Shaping a nanobody against an archaeal blue copper protein

A loop lysine, with its long hydrocarbon stem and charged tip, was the most distinctive residue at this site on the target, a blue (type 1) copper domain-containing protein from Archaea. Each effect reported here rests on a computed assessment of a predicted structure, and neither was measured.

Target sequence: MLLLASTMIGCIGGDDDTSSETTDDDGETPQSNNVDITGFAFSPETLTISVGDTVTWTNKESATHTATADDGEFDSGNLGNGDTFSHTFTTAGTYTYYCKIHPSMTATIIVE

Starting nanobody (VHH): EVQLVESGGGLVQAGGSLRLSCVASGISSISDDLAWYRQPPGNERDWVATIVGDVIEYADSVKGRFTVSRDNAKNTLYLQMNSLEPEDTATYYCWDFDRRIWGQGTLVTVSS

Structure prediction before any mutation:
């Protein structure tokens, strides 16, 4: 019977100080209304936002894509890997859109 | 006034070939973002191929048989159609994404 106790005494004691660190990133980004383009799809495929909100598309893959509204409300042009496009919606409604290069890639923005 | 005019349609036997042209008039240069669509008799307009800048993509039903090209000096978009099948029978339209205009169409009939 062999008992081996490893004691970790690496605790840096004594820094109870309240760091004035910027709270990074927990919980604030859900309101940014992002759409990722990956897997030849828009994610989320349906996004609901408020009038006046801005949506940002980011292409996360190597294939070139567009975000192009069916009714001409917006058109990103070609988005290469890592490129972004933003559009602010000022009128309530349902906005369907697609990729011009891969027209089976479709999605919807619902503006309330 | 800007117009798109398709030509080169006609009657062809299954297995044959046709080359369609779409000529832009009323402008000094054809748009970078163009597409071919087709409307089979009694059906909705279906996507065939897209050229967006230098990126070209095809519907699965025509891949390997159809080829898109353009000649900017002639303001012309081409569709080379090989190994034609009766299911390719349709009126073929070109579409200008920037100007949001359709051509008048050219009828292709593939007989068995």
């Amino acid at each position: 019977m062999l008992l081996l106790a490893s004691t970790m005494i690496g605790c840096i004691g004594g820094d109870d100080d309240t760091s004035s660190e910027t709270t990074d990133d927990d919980g604030e980004t859900p309101q940014s209304n992002n759409v990722d383009i990956t897997g030849f799809a828009f994610s989320p495929e349906t996004l609901t936002i408020s009038v006046g909100d801005t949506v940002t598309w980011t292409n996360k893959e190597s294939a070139t894509h567009t975000a192009t509204a069916d009714d001409g409300e917006f058109d990103s042009g070609n988005l290469g890997n890592g490129d972004t496009f933003s559009h602010t919606f000022t009128t309530a409604g349902t906005y369907t859109y697609y990729c011009k290069i891969h027209p089976s890639m479709t999605a919807t923005i619902i503006v309330e | 006034e800007v117009q798109l005019v398709e030509s080169g349609g006609g009657l062809v036997q299954a297995g044959g070939s046709l080359r369609l042209s779409c000529v832009a008039s009323g402008i000094s240069s054809i748009s970078d973002d163009l597409a071919w669509y087709r409307q089979p008799p009694g059906n909705e307009r279906d996507w065939v191929a897209t050229i967006v800048g230098d990126v070209i993509e095809y519907a699965d039903s025509v891949k390997g048989r159809f080829t898109v090209s353009r000649d900017n000096a002639k303001n012309t978009l081409y569709l080379q159609m090989n190994s034609l099948e009766p299911e390719d029978t349709a009126t073929y339209y070109c579409w200008d994404f920037d100007r949001r205009i359709w051509g008048q169409g050219t009828l292709v009939t593939v007989s068995s």

Numbering runs sequentially along each chain and follows no antibody scheme. The lysine was target K100, followed in its loop by I101, H102 and P103. At the start, binder D33 in CDR1 formed a salt bridge with it, while binder F97 in CDR3 lay against both the lysine and target Y98. From the binder's CDR2, V52 touched target K100 and I101, V55 met target T64 and I101, and E57 rested on target I101 and H102. Binder W47, in the framework, covered target P103. Binder D33 and D98 both sat near the like charge of target D75.

Each mutant was made from the current lead, initially the starting design, and compared with it.

1. D33->E/V55->R/R100->W ranked far worse. These changes lengthened the acid paired with target K100, put a long cation where valine had met target T64 and I101, and replaced a CDR3 arginine that only grazed target A69, D70 and D71. No reliable pose emerged, so the new contacts were unknown and no single change could be blamed.

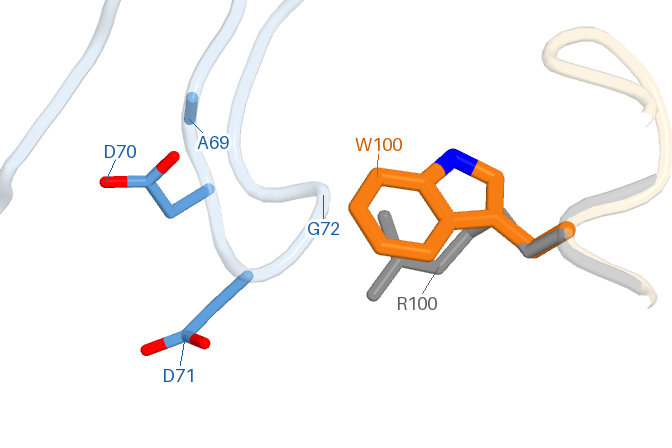
Binder R100->W, laid onto the earlier pose, with the old side chain in gray, the new one in orange and target A69, D70, D71 and G72 in blue. The close-ups each come from a single predicted structure, whose polar contacts are dashed; only those that persist from model to model count as bonds in the text.

2. With V52->F, predicted affinity fell sharply. The CDR2 valine had sat against target K100 and I101, and the mutant could not be placed with confidence. Phenylalanine is also hydrophobic but much bigger, so lack of room was a plausible cause.

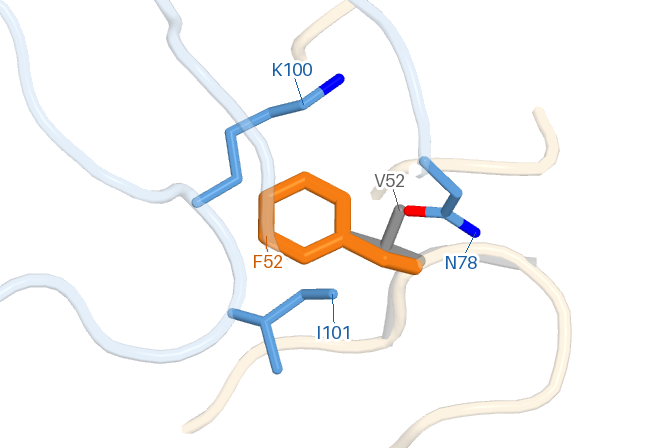
Binder V52->F, laid onto the earlier pose, with target N78, K100 and I101.

3. D33->W/T50->M/E57->Q ranked much lower. It removed the charge facing target K100, enlarged a CDR2 threonine that lightly brushed target K100, I101 and P103, and neutralized the glutamate lying on target I101 and H102. The resulting complex was too uncertain to interpret, and the three effects could not be separated.

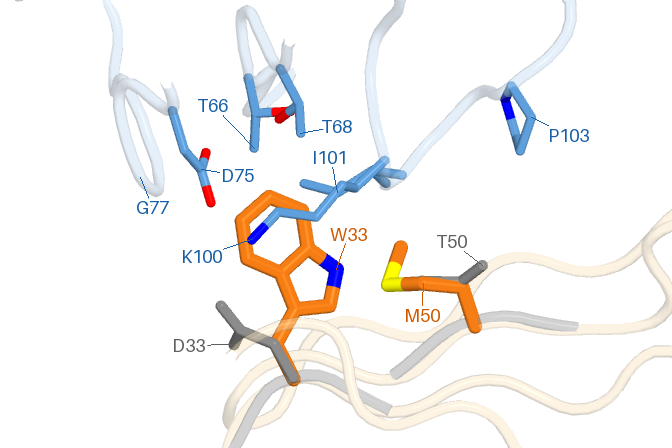
Binder D33->W/T50->M, laid onto the earlier pose, with target residues including D75, K100, I101 and P103.

4. T50->W/V55->F/R100->N brought a large fall in predicted affinity. Two compact CDR2 residues near target I101 became aromatic, and the arginine near target D70 became a shorter amide. Crowding around the target loop may have been responsible, but there was no dependable pose to check. The starting design remained the current lead.

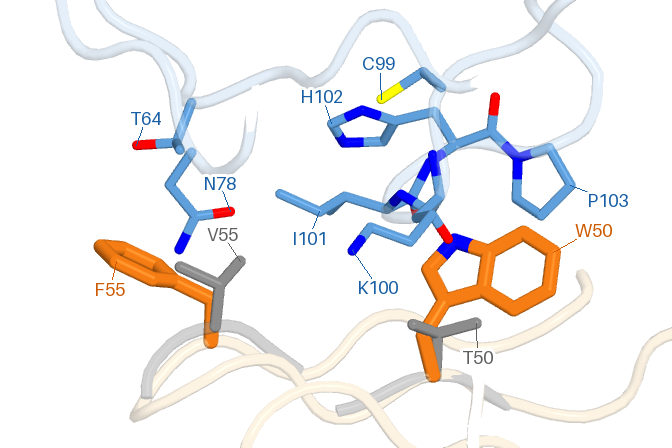
Binder T50->W/V55->F, laid onto the earlier pose, with target T64, N78 and C99 through P103.

5. T50->A ranked better and became the current lead. Threonine had made glancing contact with target K100, I101 and P103, whereas alanine only skimmed the lysine. Since no new contact accounted for the gain, the smaller side chain may simply have let the surrounding interface settle more comfortably.

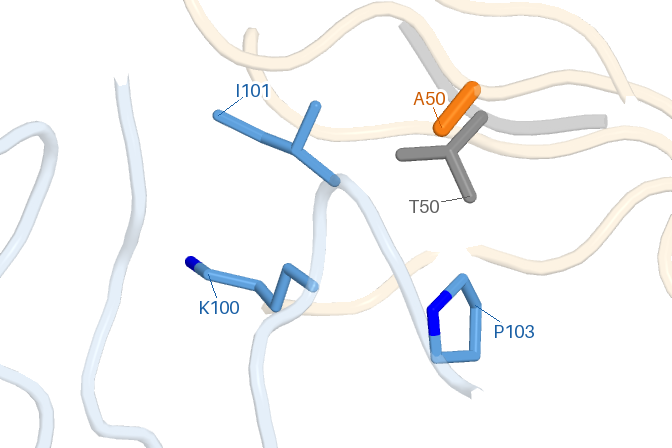
Binder T50->A beside target K100, I101 and P103.

6. Predicted affinity fell with F97->I, and the mutant was set aside. Isoleucine kept the contact with target K100 but lost the one the ring had made with target Y98. Elsewhere, binder W47 reached target H102, binder D98 gained a salt bridge to target K100, and binder D33 was no longer close to target D75. Binder V55 traded target I101 for N78, and binder E57 lost target H102. The lost packing may have outweighed the gains, though so many shifts left the cause unclear.

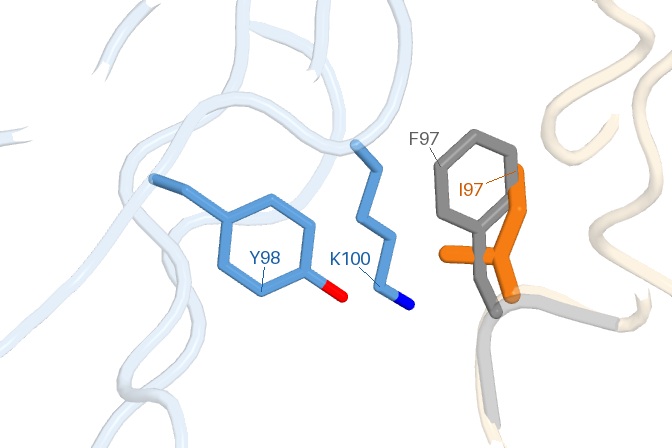
Binder F97->I with target Y98 and K100, the old binder laid onto the new pose.

7. I56->T left the ranking about the same and was not kept. Although its CDR2 neighbors on both sides touched the target, neither isoleucine nor threonine did so consistently, which probably explained the tolerance.

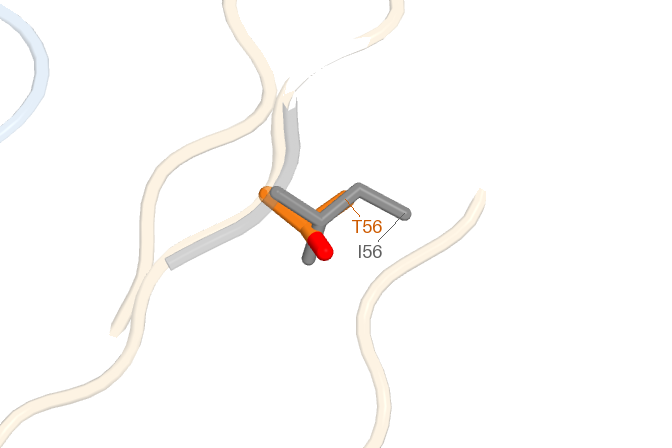
Binder I56->T, with no target residue close enough to be drawn.

8. A50->S/F97->I/R100->K ranked far higher, and all three changes entered the current lead. Where alanine had hardly reached the target, binder S50 lay against target I101 and hydrogen bonded to its backbone. Binder I97 again kept target K100 and gave up Y98, binder D98 gained its salt bridge to that lysine, and binder D33 lost its proximity to target D75.

In the preceding lead, binder R100 had hydrogen bonded to the backbone of target D70 and D71, with packing and a salt bridge to D71 as well. The new binder K100 (which shares its number with the target's lysine) kept only the bond to the D70 backbone. Serine's ability to add a hydrogen bond with little bulk offered one explanation for the gain, but no mutant isolated it. Notably, F97->I had ranked worse alone, so a change that was unfavorable by itself could still belong to a better combination.

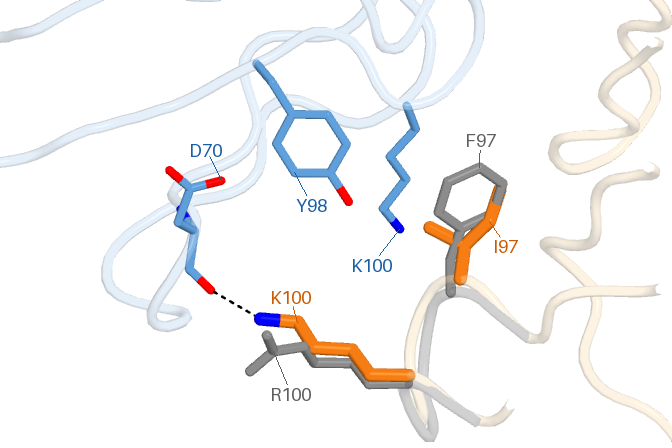
Binder R100->K/F97->I with target D70, Y98 and K100, the old binder laid onto the new pose.

9. E57->T lowered predicted affinity steeply. Threonine kept glutamate's contacts with target I101 and H102 and added a hydrogen bond to the I101 backbone. However, binder S50 lost both its bond and its packing with that residue, and a backbone hydrogen bond between binder V52 and target N78 disappeared. The new bond seemed to come at the expense of a better arrangement nearby.

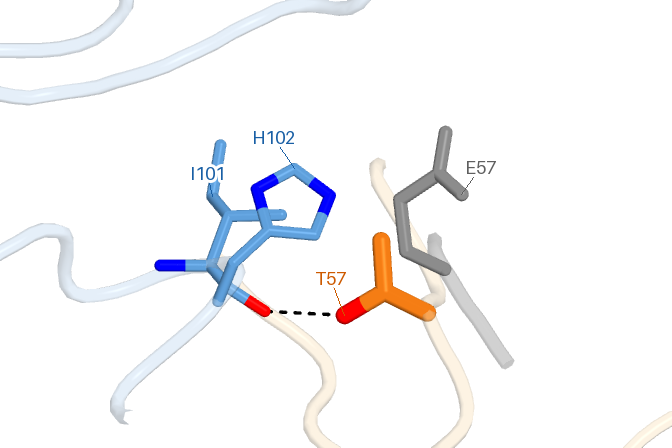
Binder E57->T beside target I101 and H102.

10. The E57->Q mutant ranked far below the current lead. Glutamine, close to glutamate in size but uncharged, stayed on target I101 and lost target H102. Contact with the histidine may have mattered, although threonine had retained it and also fared badly.

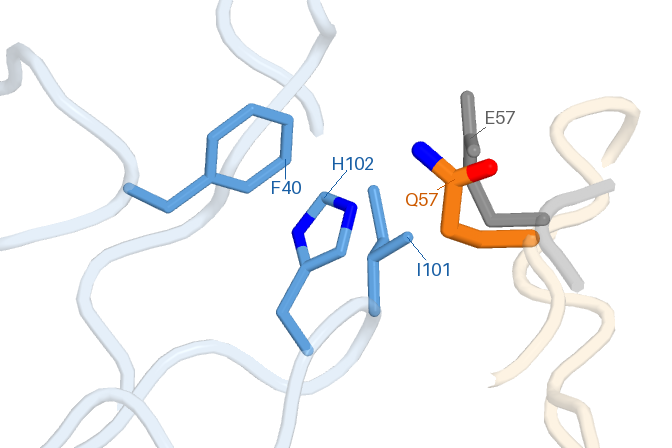
Binder E57->Q with target F40, I101 and H102.

11. For D33->N, the ranking was much worse. The salt bridge to target K100 dwindled to a marginal contact. Because asparagine nearly preserves aspartate's shape while removing its charge, this was the cleanest evidence that the lysine favored a negative partner here.

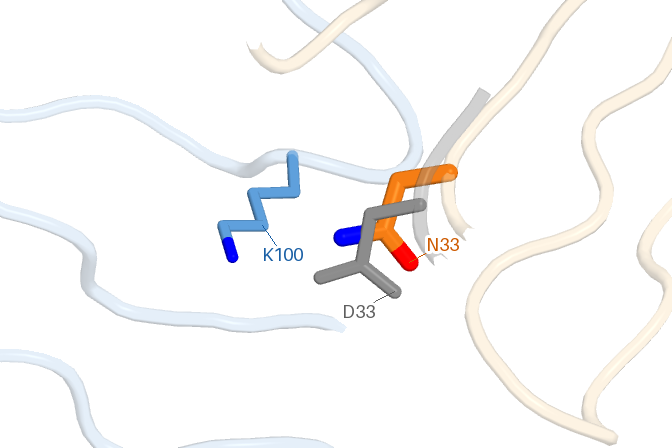
Binder D33->N beside target K100.

12. Predicted affinity rose with E57->A, which was carried forward. Alanine gave up target I101 but still touched target H102, so the position did not require a charge. A methyl group may have fitted this spot without the cost of partly burying a polar group. The contacts did not fully explain why glutamate had done so much better than glutamine or threonine.

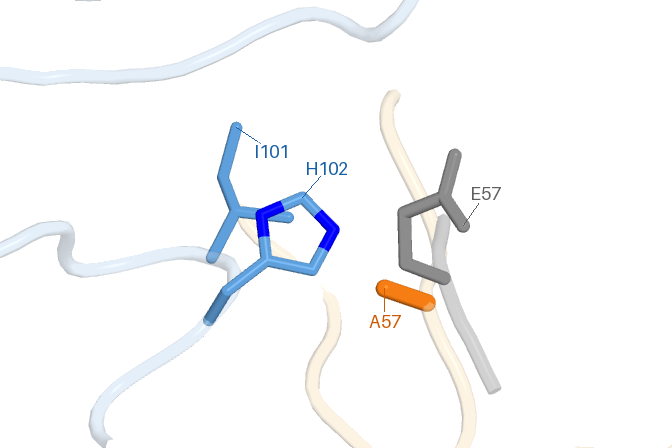
Binder E57->A beside target I101 and H102.

13. V55->Q ranked lower, so valine stayed. Glutamine preserved the contacts with target T64 and I101 and added a hydrogen bond to T64, while binder A57 gained contact with target I101. Against that, the backbone bond between binder V52 and target N78 was lost. That loss, or the cost of ordering a flexible polar side chain, may have exceeded the value of the additions.

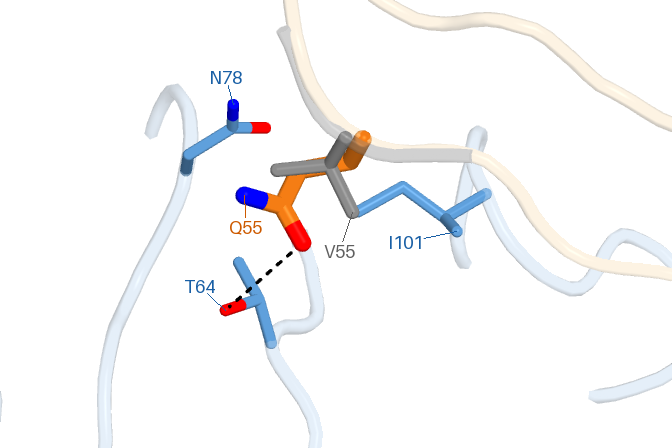
Binder V55->Q with target T64, N78 and I101.

14. D33->K/S50->G/V55->N ranked far worse. It put a positive charge opposite target K100, removed the serine side chain from beside target I101, and made the residue facing target T64 and I101 polar. No trustworthy pose resulted. Repulsion between the lysines was a reasonable suspect, but any of the changes could have contributed.

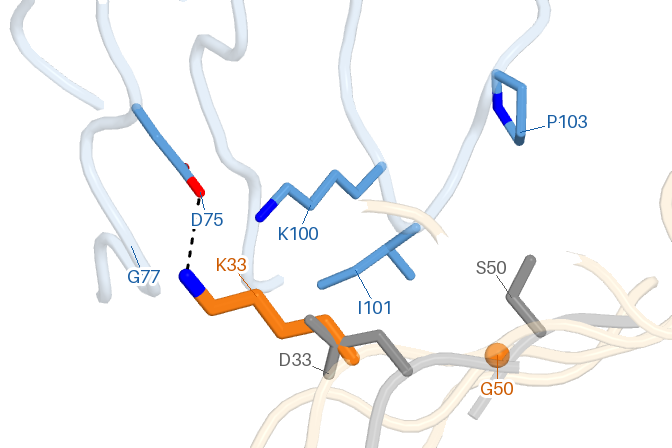
Binder D33->K/S50->G with target D75, G77, K100, I101 and P103.

15. With S50->L, predicted affinity fell a long way. Leucine could not replace serine's hydrogen bond to the target I101 backbone and made only faint contact with target K100 and I101. The binder also shifted, and its W47 came off target P103. Together with the gain from T50->A, this suggested a tight space suited to small residues.

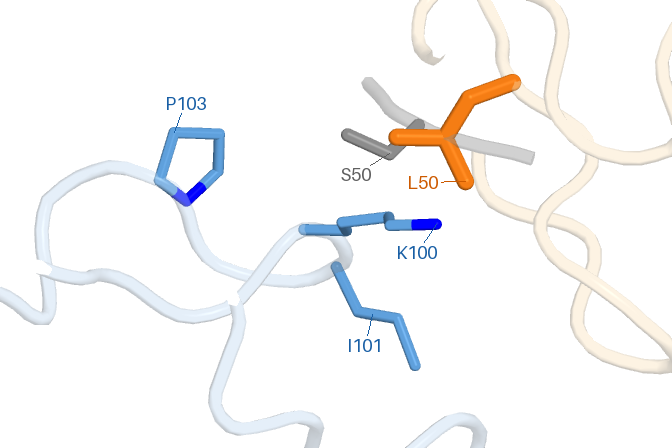
Binder S50->L beside target K100, I101 and P103.

16. D54->L/D98->N/K100->S ranked worse and was dropped. Binder position 54 in CDR2 had no lasting target contact before or after. At binder position 98, the salt bridge to target K100 became a hydrogen bond, and serine at binder position 100 lost the bond to the target D70 backbone. The contacts pointed toward the CDR3 changes without establishing which one mattered.

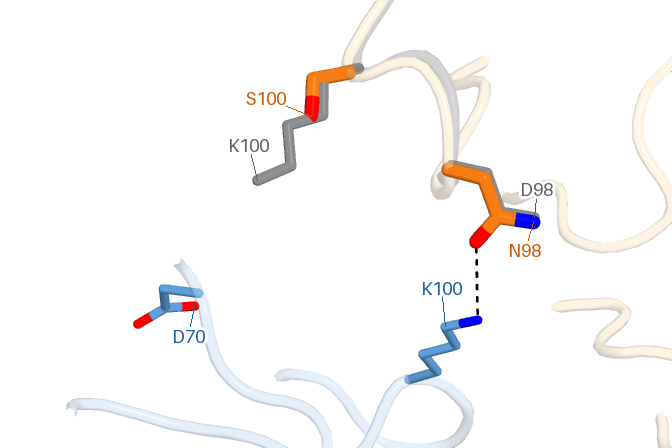
Binder D98->N/K100->S with target D70 and K100.

17. Predicted affinity held roughly steady with D98->G, and the current lead kept its aspartate. Glycine lost the salt bridge to target K100 and made no stable contact in its place. That bridge therefore appeared dispensable, hinting that the decline in mutant 16 involved more than losing this charge.

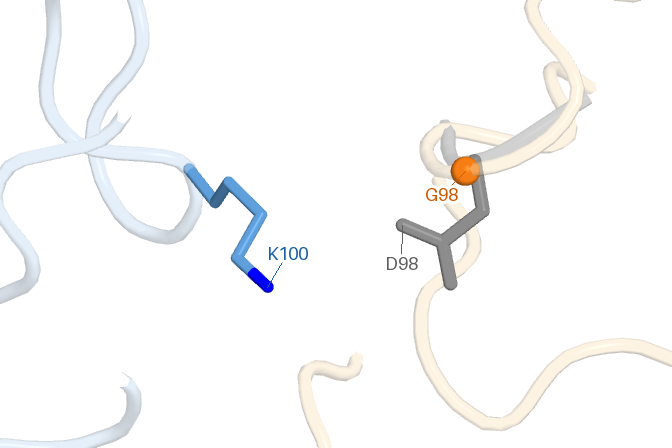
Binder D98->G beside target K100.

18. D33->Y ranked far lower. Tyrosine only grazed target K100, where aspartate had formed a salt bridge. Like the small amide, a large aromatic side chain apparently could not stand in for the negative charge.

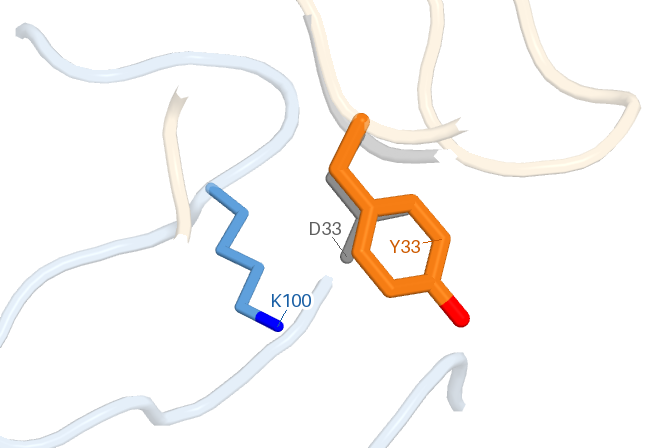
Binder D33->Y beside target K100.

The best design overall was mutant 12, which differed from the start by T50->S/E57->A/F97->I/R100->K. It ranked far better than the starting nanobody, and its interface was predicted with confidence.

Final sequence: EVQLVESGGGLVQAGGSLRLSCVASGISSISDDLAWYRQPPGNERDWVASIVGDVIAYADSVKGRFTVSRDNAKNTLYLQMNSLEPEDTATYYCWDIDRKIWGQGTLVTVSS

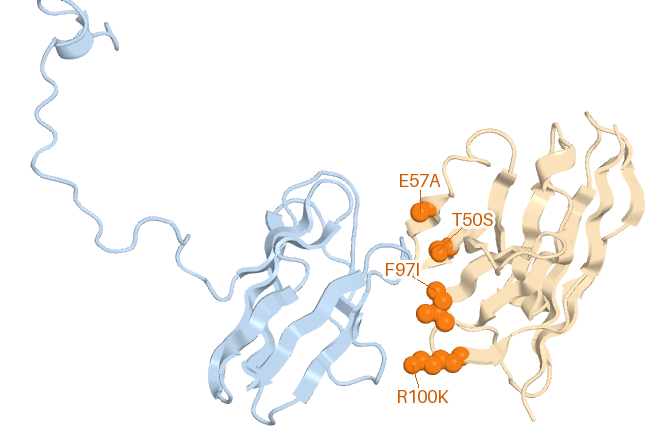
The whole final complex, with the target in pale blue, the binder in pale orange and the side chains that differ from the start as orange spheres.

The predictions favored a binder that gathered compact side chains around the target loop from K100 to P103 and offered the lysine an aspartate at binder position 33. Every mutant that replaced this aspartate ranked far worse, whereas the salt bridge from binder D98 could be removed with little effect.

In the binder's CDR2, they favored a small residue at 50, with serine able to bond to the target I101 backbone, valines at 52 and 55 against target I101, and alanine at 57 against target H102. Binder W47 covered target P103, though it was never varied. Binder I97 on the target lysine and binder K100 on the target D70 backbone were supported only in combination with S50.

The changes to avoid, by these predictions, were loss of the negative charge at binder position 33, bulk at 50 or 52, glutamine at 55, and threonine or glutamine at 57. An added hydrogen bond was no assurance of higher predicted affinity when neighboring CDR2 residues lost theirs.